# A minibinder for the strand and helices of a phosphoribosyltransferase domain

A phenylalanine on a strand near the N-terminus marks this binding site, which continues across a neighbouring helical surface. The target is a phosphoribosyltransferase domain-containing protein from Candidatus Magasanikbacteria, and the binder is a 65-residue miniprotein.

Target sequence: MAISPQTFLLIAPPFSAATPLLAGSPLQSISSLFVYHEDQAIGKLIKQFKYGHAHAMKELWEQMLEISLNIPANINADASIIPIPLYRRRERERGYNQAMLLAQIVAKKYSFPLQTNLKRIRETKQQVKLHRDERWANVSEAFAWKSTTPPPPKIILVDDVYTTGATMMSAAETLLAAGAKEVHGFVLAKG

Starting binder: MKRLRREGDRWYLEFEADGDRFVVVASDDGDFQLILDMDIDDLSPDQVEAIYRAVVELMRAVAAQ

Predicted complex (target, then binder):
């Protein structure tokens, strides 16, 4: 049978939303531009982002965010932007970090300071596989704040997609332990 | 070649990229849809860029109303 035309939902209202998270969560809220489902076009389009088009795609994402992004006023005052880092080996393999590109756009739009002192110190999957006893506790130490100065008190963590939230929660825990007061997330698409 | 038109409460942007045809549809409700004749997983980088450009163009057209 020939492939019939396919129709995908790209964007549904509201274009931008902030969702409070459960009390006790290290991440107080998560904002997104799109709703992510694995069978929706926007999620697939984000995953097919290519190195050779990085500058063009950044410009297009900037234009989309300029039209649609509305971070609530109580969050967008005095906030600093921190992108979720890739492990250094993975960044060399890709040649870019999508979270950094998005962070640059948001920081520019709201004139927020952009800070890159959050580092990914090991791949969580590798640590989980080594031992089944006490070494499993090291999974939660995937990030470190690399500065003698504590992180800013109000932070927007940026990544491209939020699904389970494990990555952002681990990063937020690290920042709070280092002295941050409130941590919010922003992603392009949230599932 | 791109063809932007409005029909009732919907905007349509039909375009071609790498020999394939695409339509992005925006409703006044704010829904944006993509119609294509191929597997979305087979999109080329140029096609992905063209889709994003079409979405931006439609977002601007809707916002200008």
């Amino acid at each position: 049978m020939a492939i019939s035309p396919q129709t995908f939902l790209l964007i549904a209202p509201p274009f931008s939303a902030a969702t409070p998270l459960l009390a006790g969560s290290p991440l107080q809220s998560i904002s997104s531009l799109f709703v992510y489902h694995e069978d929706q076009a926007i999620g697939k389009l984000i995953k097919q982002f290519k190195y050779g088009h990085a500058h063009a795609m950044k410009e297009l994402w900037e234009q989309m965010l300029e039209i649609s992004l509305n971070i609530p006023a109580n969050i967008n005052a005095d906030a600093s932007i921190i992108p979720i880092p890739l492990y250094r080996r993975r960044e060399r393999e890709r040649g870019y970090n999508q979270a950094m590109l998005l962070a640059q756009i948001v920081a520019k739009k709201y004139s927020f300071p952009l800070q890159t002192n959050l580092k990914r110190i090991r791949e969580t999957k590798q640590q989980v596989k080594l031992h089944r006893d006490e070494r499993w506790a090291n999974v939660s130490e995937a990030f470190a704040w690399k500065s003698t100065t504590p992180p800013p008190p109000k932070i927007i963590l940026v990544d491209d997609v939020y699904t389970t939230g494990a990555t952002m929660m681990s990063a937020a825990e690290t920042l709070l332990a280092a002295g941050a007061k409130e941590v919010h997330g922003f992603v392009l698409a949230k599932g | 070649m791109k063809r932007l038109r409005r029909e009732g409460d919907r905007w349509y942007l039909e375009f071609e990229a790498d020999g394939d045809r695409f339509v992005v549809v925006a409703s006044d409700d704010g829904d944006f849809q993509l119609i294509l004749d191929m597997d979305i997983d087979d999109l080329s980088p140029d096609q992905v860029e063209a889709i994003y450009r079409a979405v931006v163009e439609l977002m601007r057209a809707v916002a200008a109303q």

All structures and outcomes here are predictions from a structural model, plausible but untested by experiment.

At the start, the binder's fourth strand pairs with the target's strand from Gln6 to Ile11, while its helix lies against target Leu45, Met57, Leu60 and Met64. In the connecting loop, binder Ile40 touches target Phe8, and binder Asp41 forms a salt bridge with target Lys44. Each step changes the best binder so far, called the template, and is compared with it.

## The paired strands

L34V+L36H is predicted to be tolerated. Binder Leu34 and Leu36 originally form backbone hydrogen bonds with target Phe8 and Gln6. Valine instead touches target Leu9, and histidine bonds to target Thr7, suggesting that the strands can settle into another arrangement at little cost. The template stays as it is.

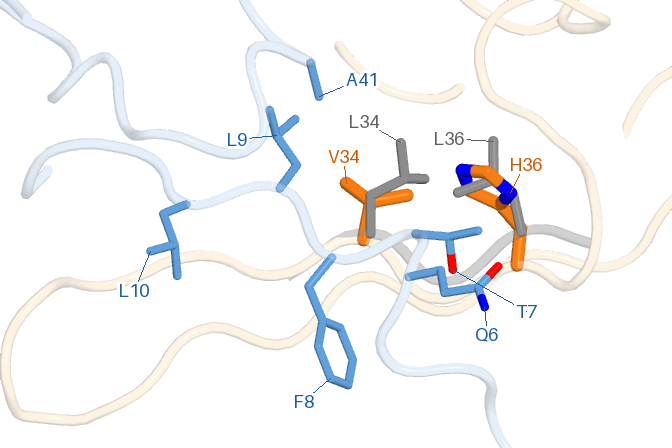
L34V+L36H beside target Gln6 to Leu10, with old side chains in gray, new ones in orange and target residues in blue. The close-ups each come from a single predicted structure, whose polar contacts are dashed; the description keeps to bonds found in a majority of the models.

Q33M is predicted to be neutral. Methionine keeps glutamine's contact with target Thr7 and also reaches target Leu9. This extra nonpolar contact brings no evident gain, and the change is not kept.

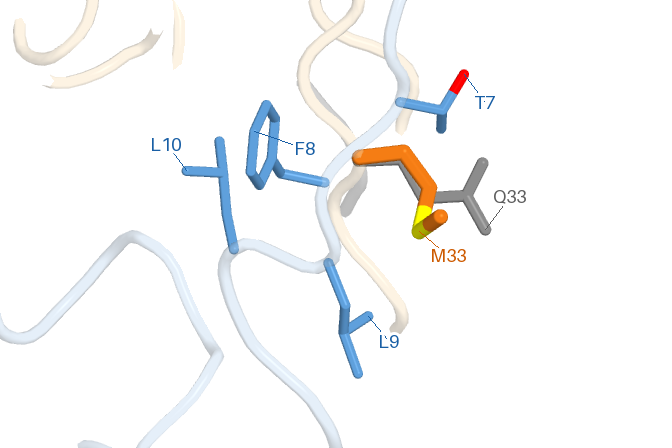
Q33M beside target Thr7 and Leu9.

## The helical face

D29E+E49Q+V56I gives a better predicted binder and becomes the template. Binder residue 29 only grazes target Pro13 in either form. Gln49 of the binder gives up glutamate's hydrogen bond to target His53 and rests against target Leu60. Binder Ile56 keeps valine's contacts with target Gln63 and Met64 and adds Leu60. Fuller coverage of this leucine may help, although the three changes cannot be credited separately.

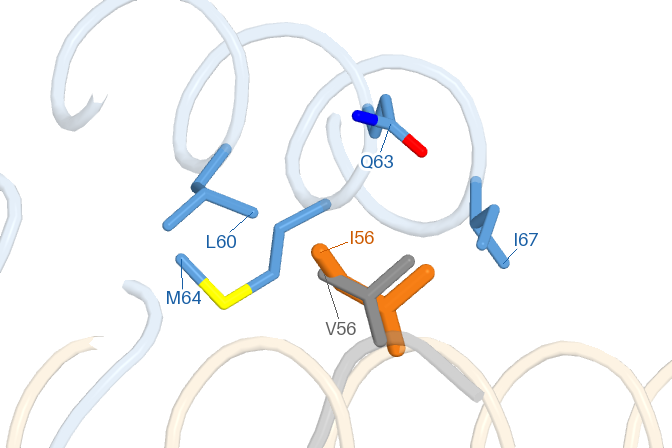
V56I among target Leu60, Gln63, Met64 and Ile67.

V48I is predicted to be beneficial and is carried forward. Valine lies against target Leu45, whereas isoleucine touches both Leu45 and target Phe49. One extra methylene probably fills this hydrophobic patch more completely.

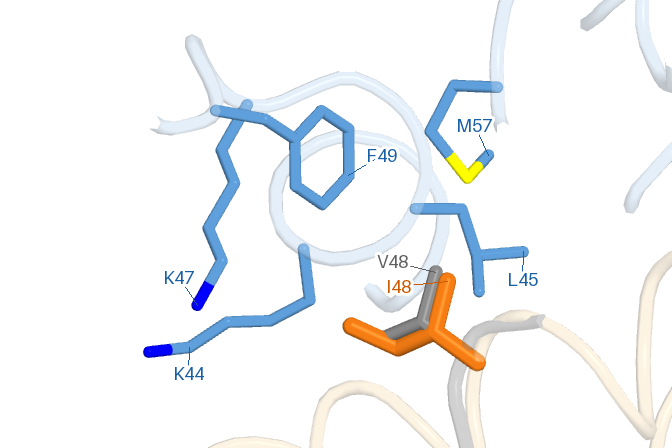
V48I near target Leu45, Phe49 and Met57.

## The strand and its surroundings

Q33E+L36T is predicted to be severely damaging and is dropped. Glutamate touches target Thr7 and Leu9, as glutamine does in this template. Threonine preserves the backbone bond to target Gln6 and the contact with target Phe8, but no longer packs against Gln6. Binder Ile51 also loses target Leu45. The shorter, more polar residue at 36 may seat the binder less well, though these modest differences hardly explain so large a drop.

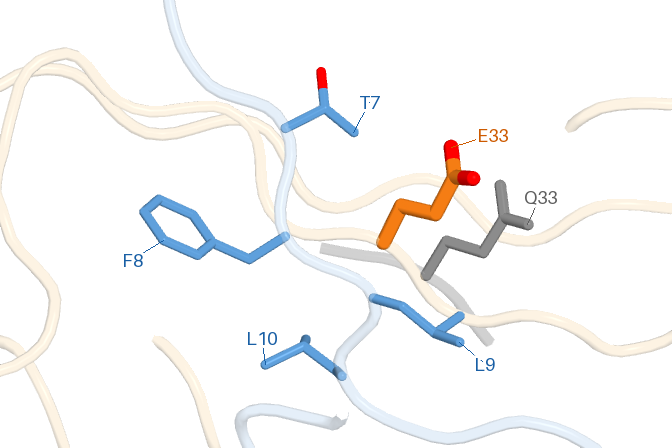
Q33E beside target Thr7 and Leu9.

With V23T+L36T+S44T, the design is expected to be a much weaker binder, and the template stands. Binder positions 23 and 44 have no lasting target contact before or after, and Thr36 again loses leucine's packing against target Gln6. Binder Ile48 and Ile51 lose target Phe49 and Leu45, respectively, so the disturbance seems to reach the helix.

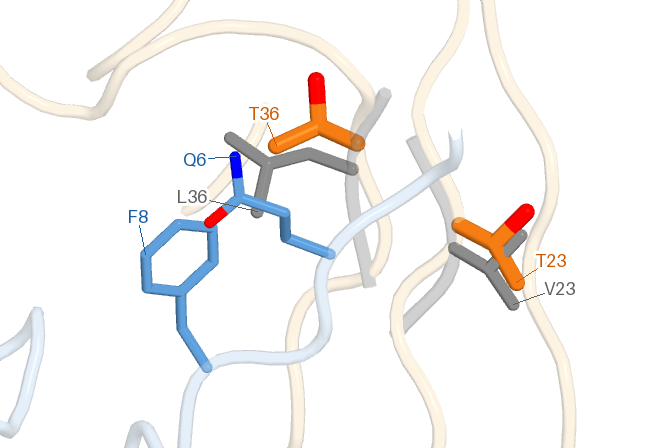
V23T and L36T, with target Gln6 and Phe8.

## The helix centre and the strand's end

Y52H is predicted to be strongly deleterious and is discarded. In the template, binder Tyr52 sits among target Phe34, Leu45, Met57, Leu60, Trp61 and Met64, and hydrogen-bonds to Trp61 and the Leu45 backbone. Histidine loses both bonds and the contacts with the two aromatic residues. Its smaller, more polar ring apparently cannot fill the pocket or reach the polar partners within it.

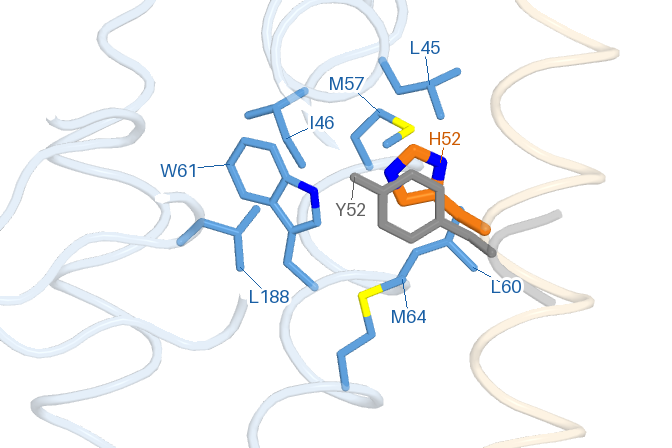
Y52H among target Leu45, Met57, Leu60, Trp61 and Met64.

L34F+L36K+L43G yields a far poorer predicted binder and is not adopted. The backbone at binder position 34 switches partners from target Phe8 to Thr7, and its side chain leaves target Leu10. Binder Lys36 loses leucine's backbone bond and only brushes the target, while glycine removes a slight contact with target Leu45. The binder shifts, and its Phe32 loses the backbone bond to target Ile11. Disrupted strand pairing is a likely cause, but no single change can be blamed.

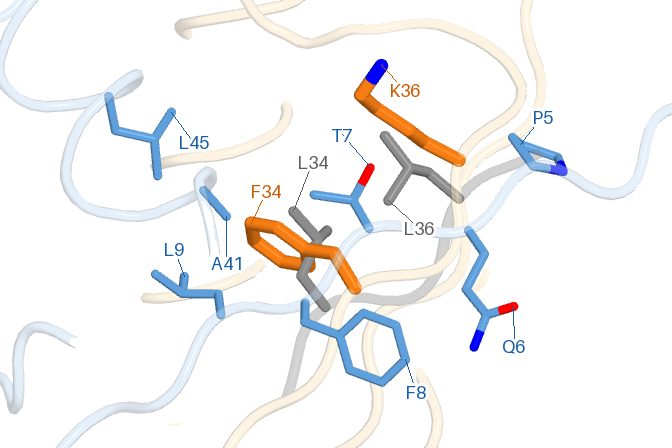
L34F and L36K near target Gln6, Thr7 and Phe8.

L36T alone is predicted to be harmful, so leucine stays. Threonine keeps the backbone bond and the contact with target Phe8 but stops packing against target Gln6, and binder Asp41 no longer packs against target Lys44. This change therefore probably accounts for part of the larger losses seen when it is combined with others.

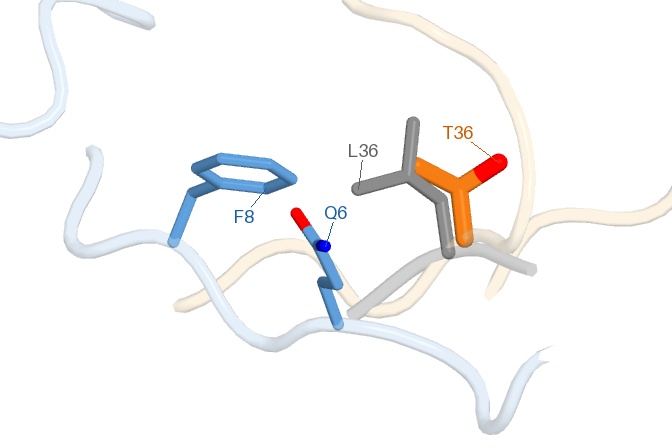
L36T beside target Gln6 and Phe8.

## Where the helix meets the target's strand

V55I+A61L is predicted to be advantageous and becomes the template. Valine at binder position 55 scarcely reaches target Leu10 and Met64, whereas isoleucine rests against Leu10. Binder position 61 has no lasting target contact as either residue, though leucine could affect the helix itself. The added hydrophobic contact is a plausible, but not isolated, source of the gain. Binder Ile48 loses target Phe49 here, so that particular contact appears dispensable.

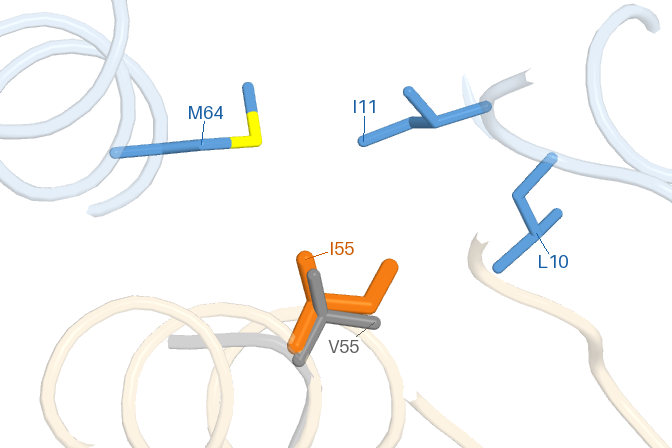
V55I near target Leu10, Ile11 and Met64.

## The binder's sheet

On this template, Q33E+L36T gives a poorer predicted binder and is set aside. The changed residues keep their partners: target Thr7 for position 33, and target Gln6 and Phe8 for position 36. Binder Tyr52, however, loses its contact with target Phe34 and its bond to the target Leu45 backbone, which suggests an indirect cost in the pocket.

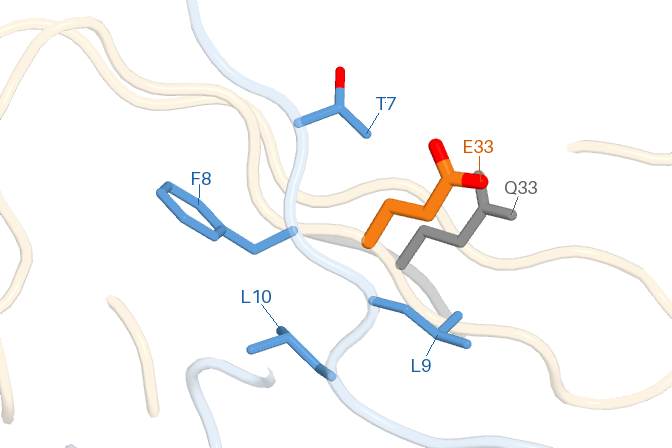
Q33E alongside the target strand from Thr7 to Leu10.

A17V+Q33E is predicted to be harmless, and the template is unchanged. Binder residue 17 makes no lasting target contact, while Glu33 keeps target Thr7 and adds Leu9. Glutamate thus seems acceptable here, pointing to L36T as the likelier liability in the preceding step.

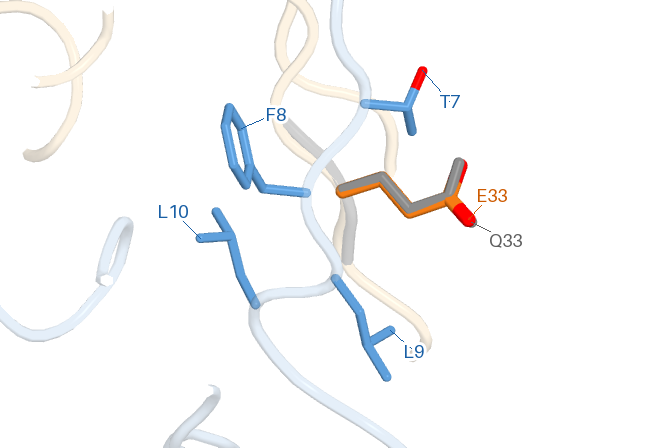
Q33E near target Thr7, Phe8 and Leu9.

A17V+V23T is predicted to be neutral and is not retained. Neither binder position holds a contact with the target before or after, consistent with the lack of effect.

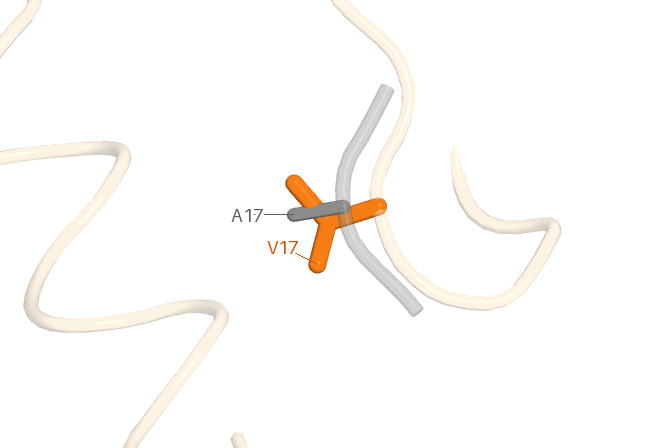
A17V, with no target residue close enough to be drawn.

With L36T alone on this template, the design is expected to be a weaker binder, and leucine is kept. Leucine's backbone bond to target Gln6 and its packing against target Phe8 give way to glancing contacts. Binder Tyr52 again loses target Phe34. New hydrogen bonds to target Gln48 and His53 apparently do not compensate.

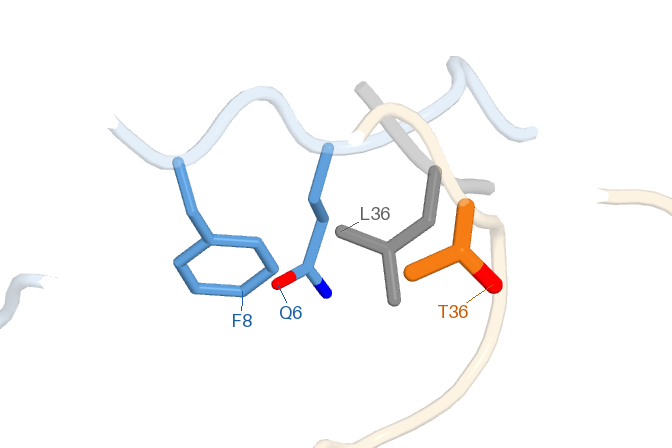
L36T with target Gln6 and Phe8.

V23T+L36T is predicted to be tolerated, leaving the template in place. Binder Thr36 here keeps both the backbone bond to target Gln6 and the contact with target Phe8, while Thr23, like valine, makes no lasting target contact. Threonine at 36 is thus not always costly, and the contacts do not explain why this combination escapes the penalty.

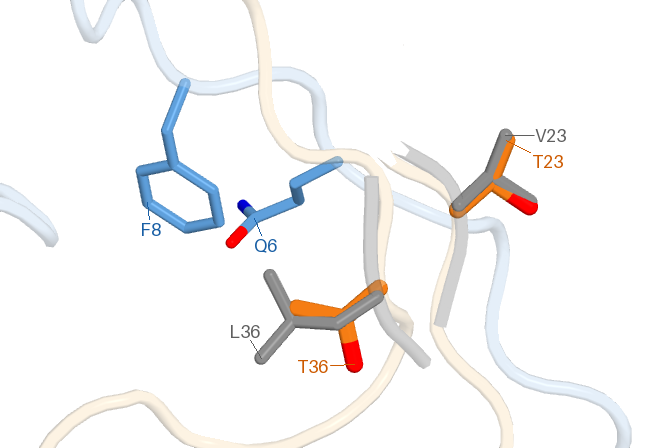
L36T and V23T, shown with target Gln6 and Phe8.

F32R+D37S is predicted to be deleterious and is rejected. Binder Phe32 forms backbone bonds with target Leu10 and Ile11 and lies against Ile11, whereas arginine only skims target Ala12 and Val35. Serine loses aspartate's contact with target Ile3. The binder moves, and target Phe8 pairs with binder Val23 instead of Leu34. A charged side chain may suit the surface at Ile11 poorly, though D37S could also contribute.

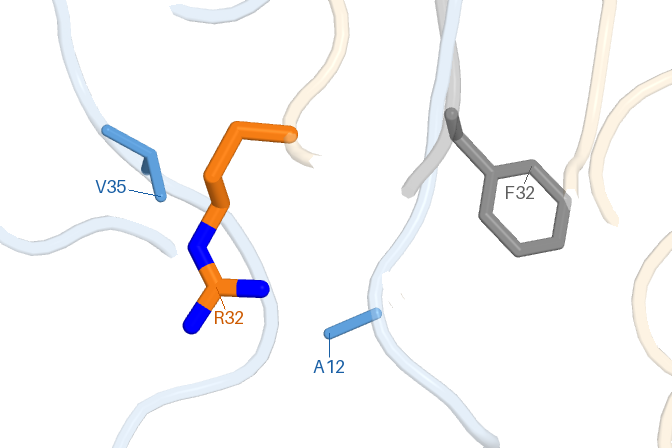
F32R near target Ala12 and Val35, with the old binder overlaid on the new pose.

## What the target wants from a binder

The best design carries D29E+V48I+E49Q+V55I+V56I+A61L. It is a far better predicted binder than the starting design, and its interface is modelled with confidence.

Final binder: MKRLRREGDRWYLEFEADGDRFVVVASDEGDFQLILDMDIDDLSPDQIQAIYRAIIELMRLVAAQ

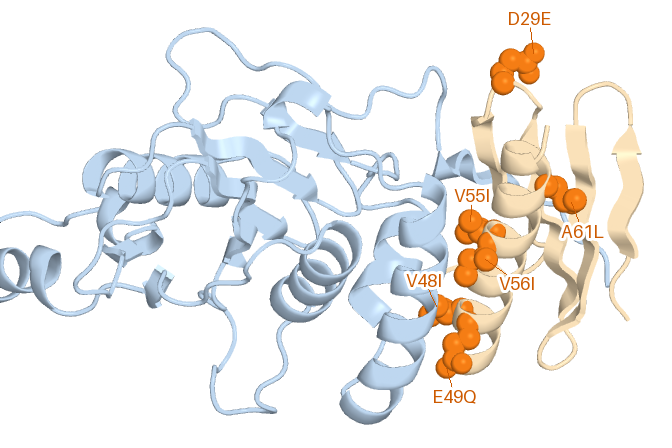
The final complex, with the target in pale blue, the binder in pale orange and side chains that differ from the start as orange spheres.

The predictions favor a binder strand paired with target Gln6 to Ile11 and carrying hydrophobic side chains, here Phe32, Leu34 and Leu36. Binder position 33 is permissive, accepting glutamine, methionine or glutamate. Ile40 and Asp41 in the binder's loop retain their contacts with target Phe8 and Lys44, though neither is varied.

On the binder's helix, the predictions favor tyrosine at 52, whose ring and hydroxyl suit the pocket at target Trp61. Around it they favor isoleucine over valine: at 48 against target Leu45, and, with less direct evidence, at 55 against target Leu10 and at 56 against target Leu60 and Met64.

The predictions argue against histidine at binder position 52, against threonine at 36 in most settings, and against the combinations with Arg32 or with Phe34 and Lys36, which displace the binder from its strand pairing.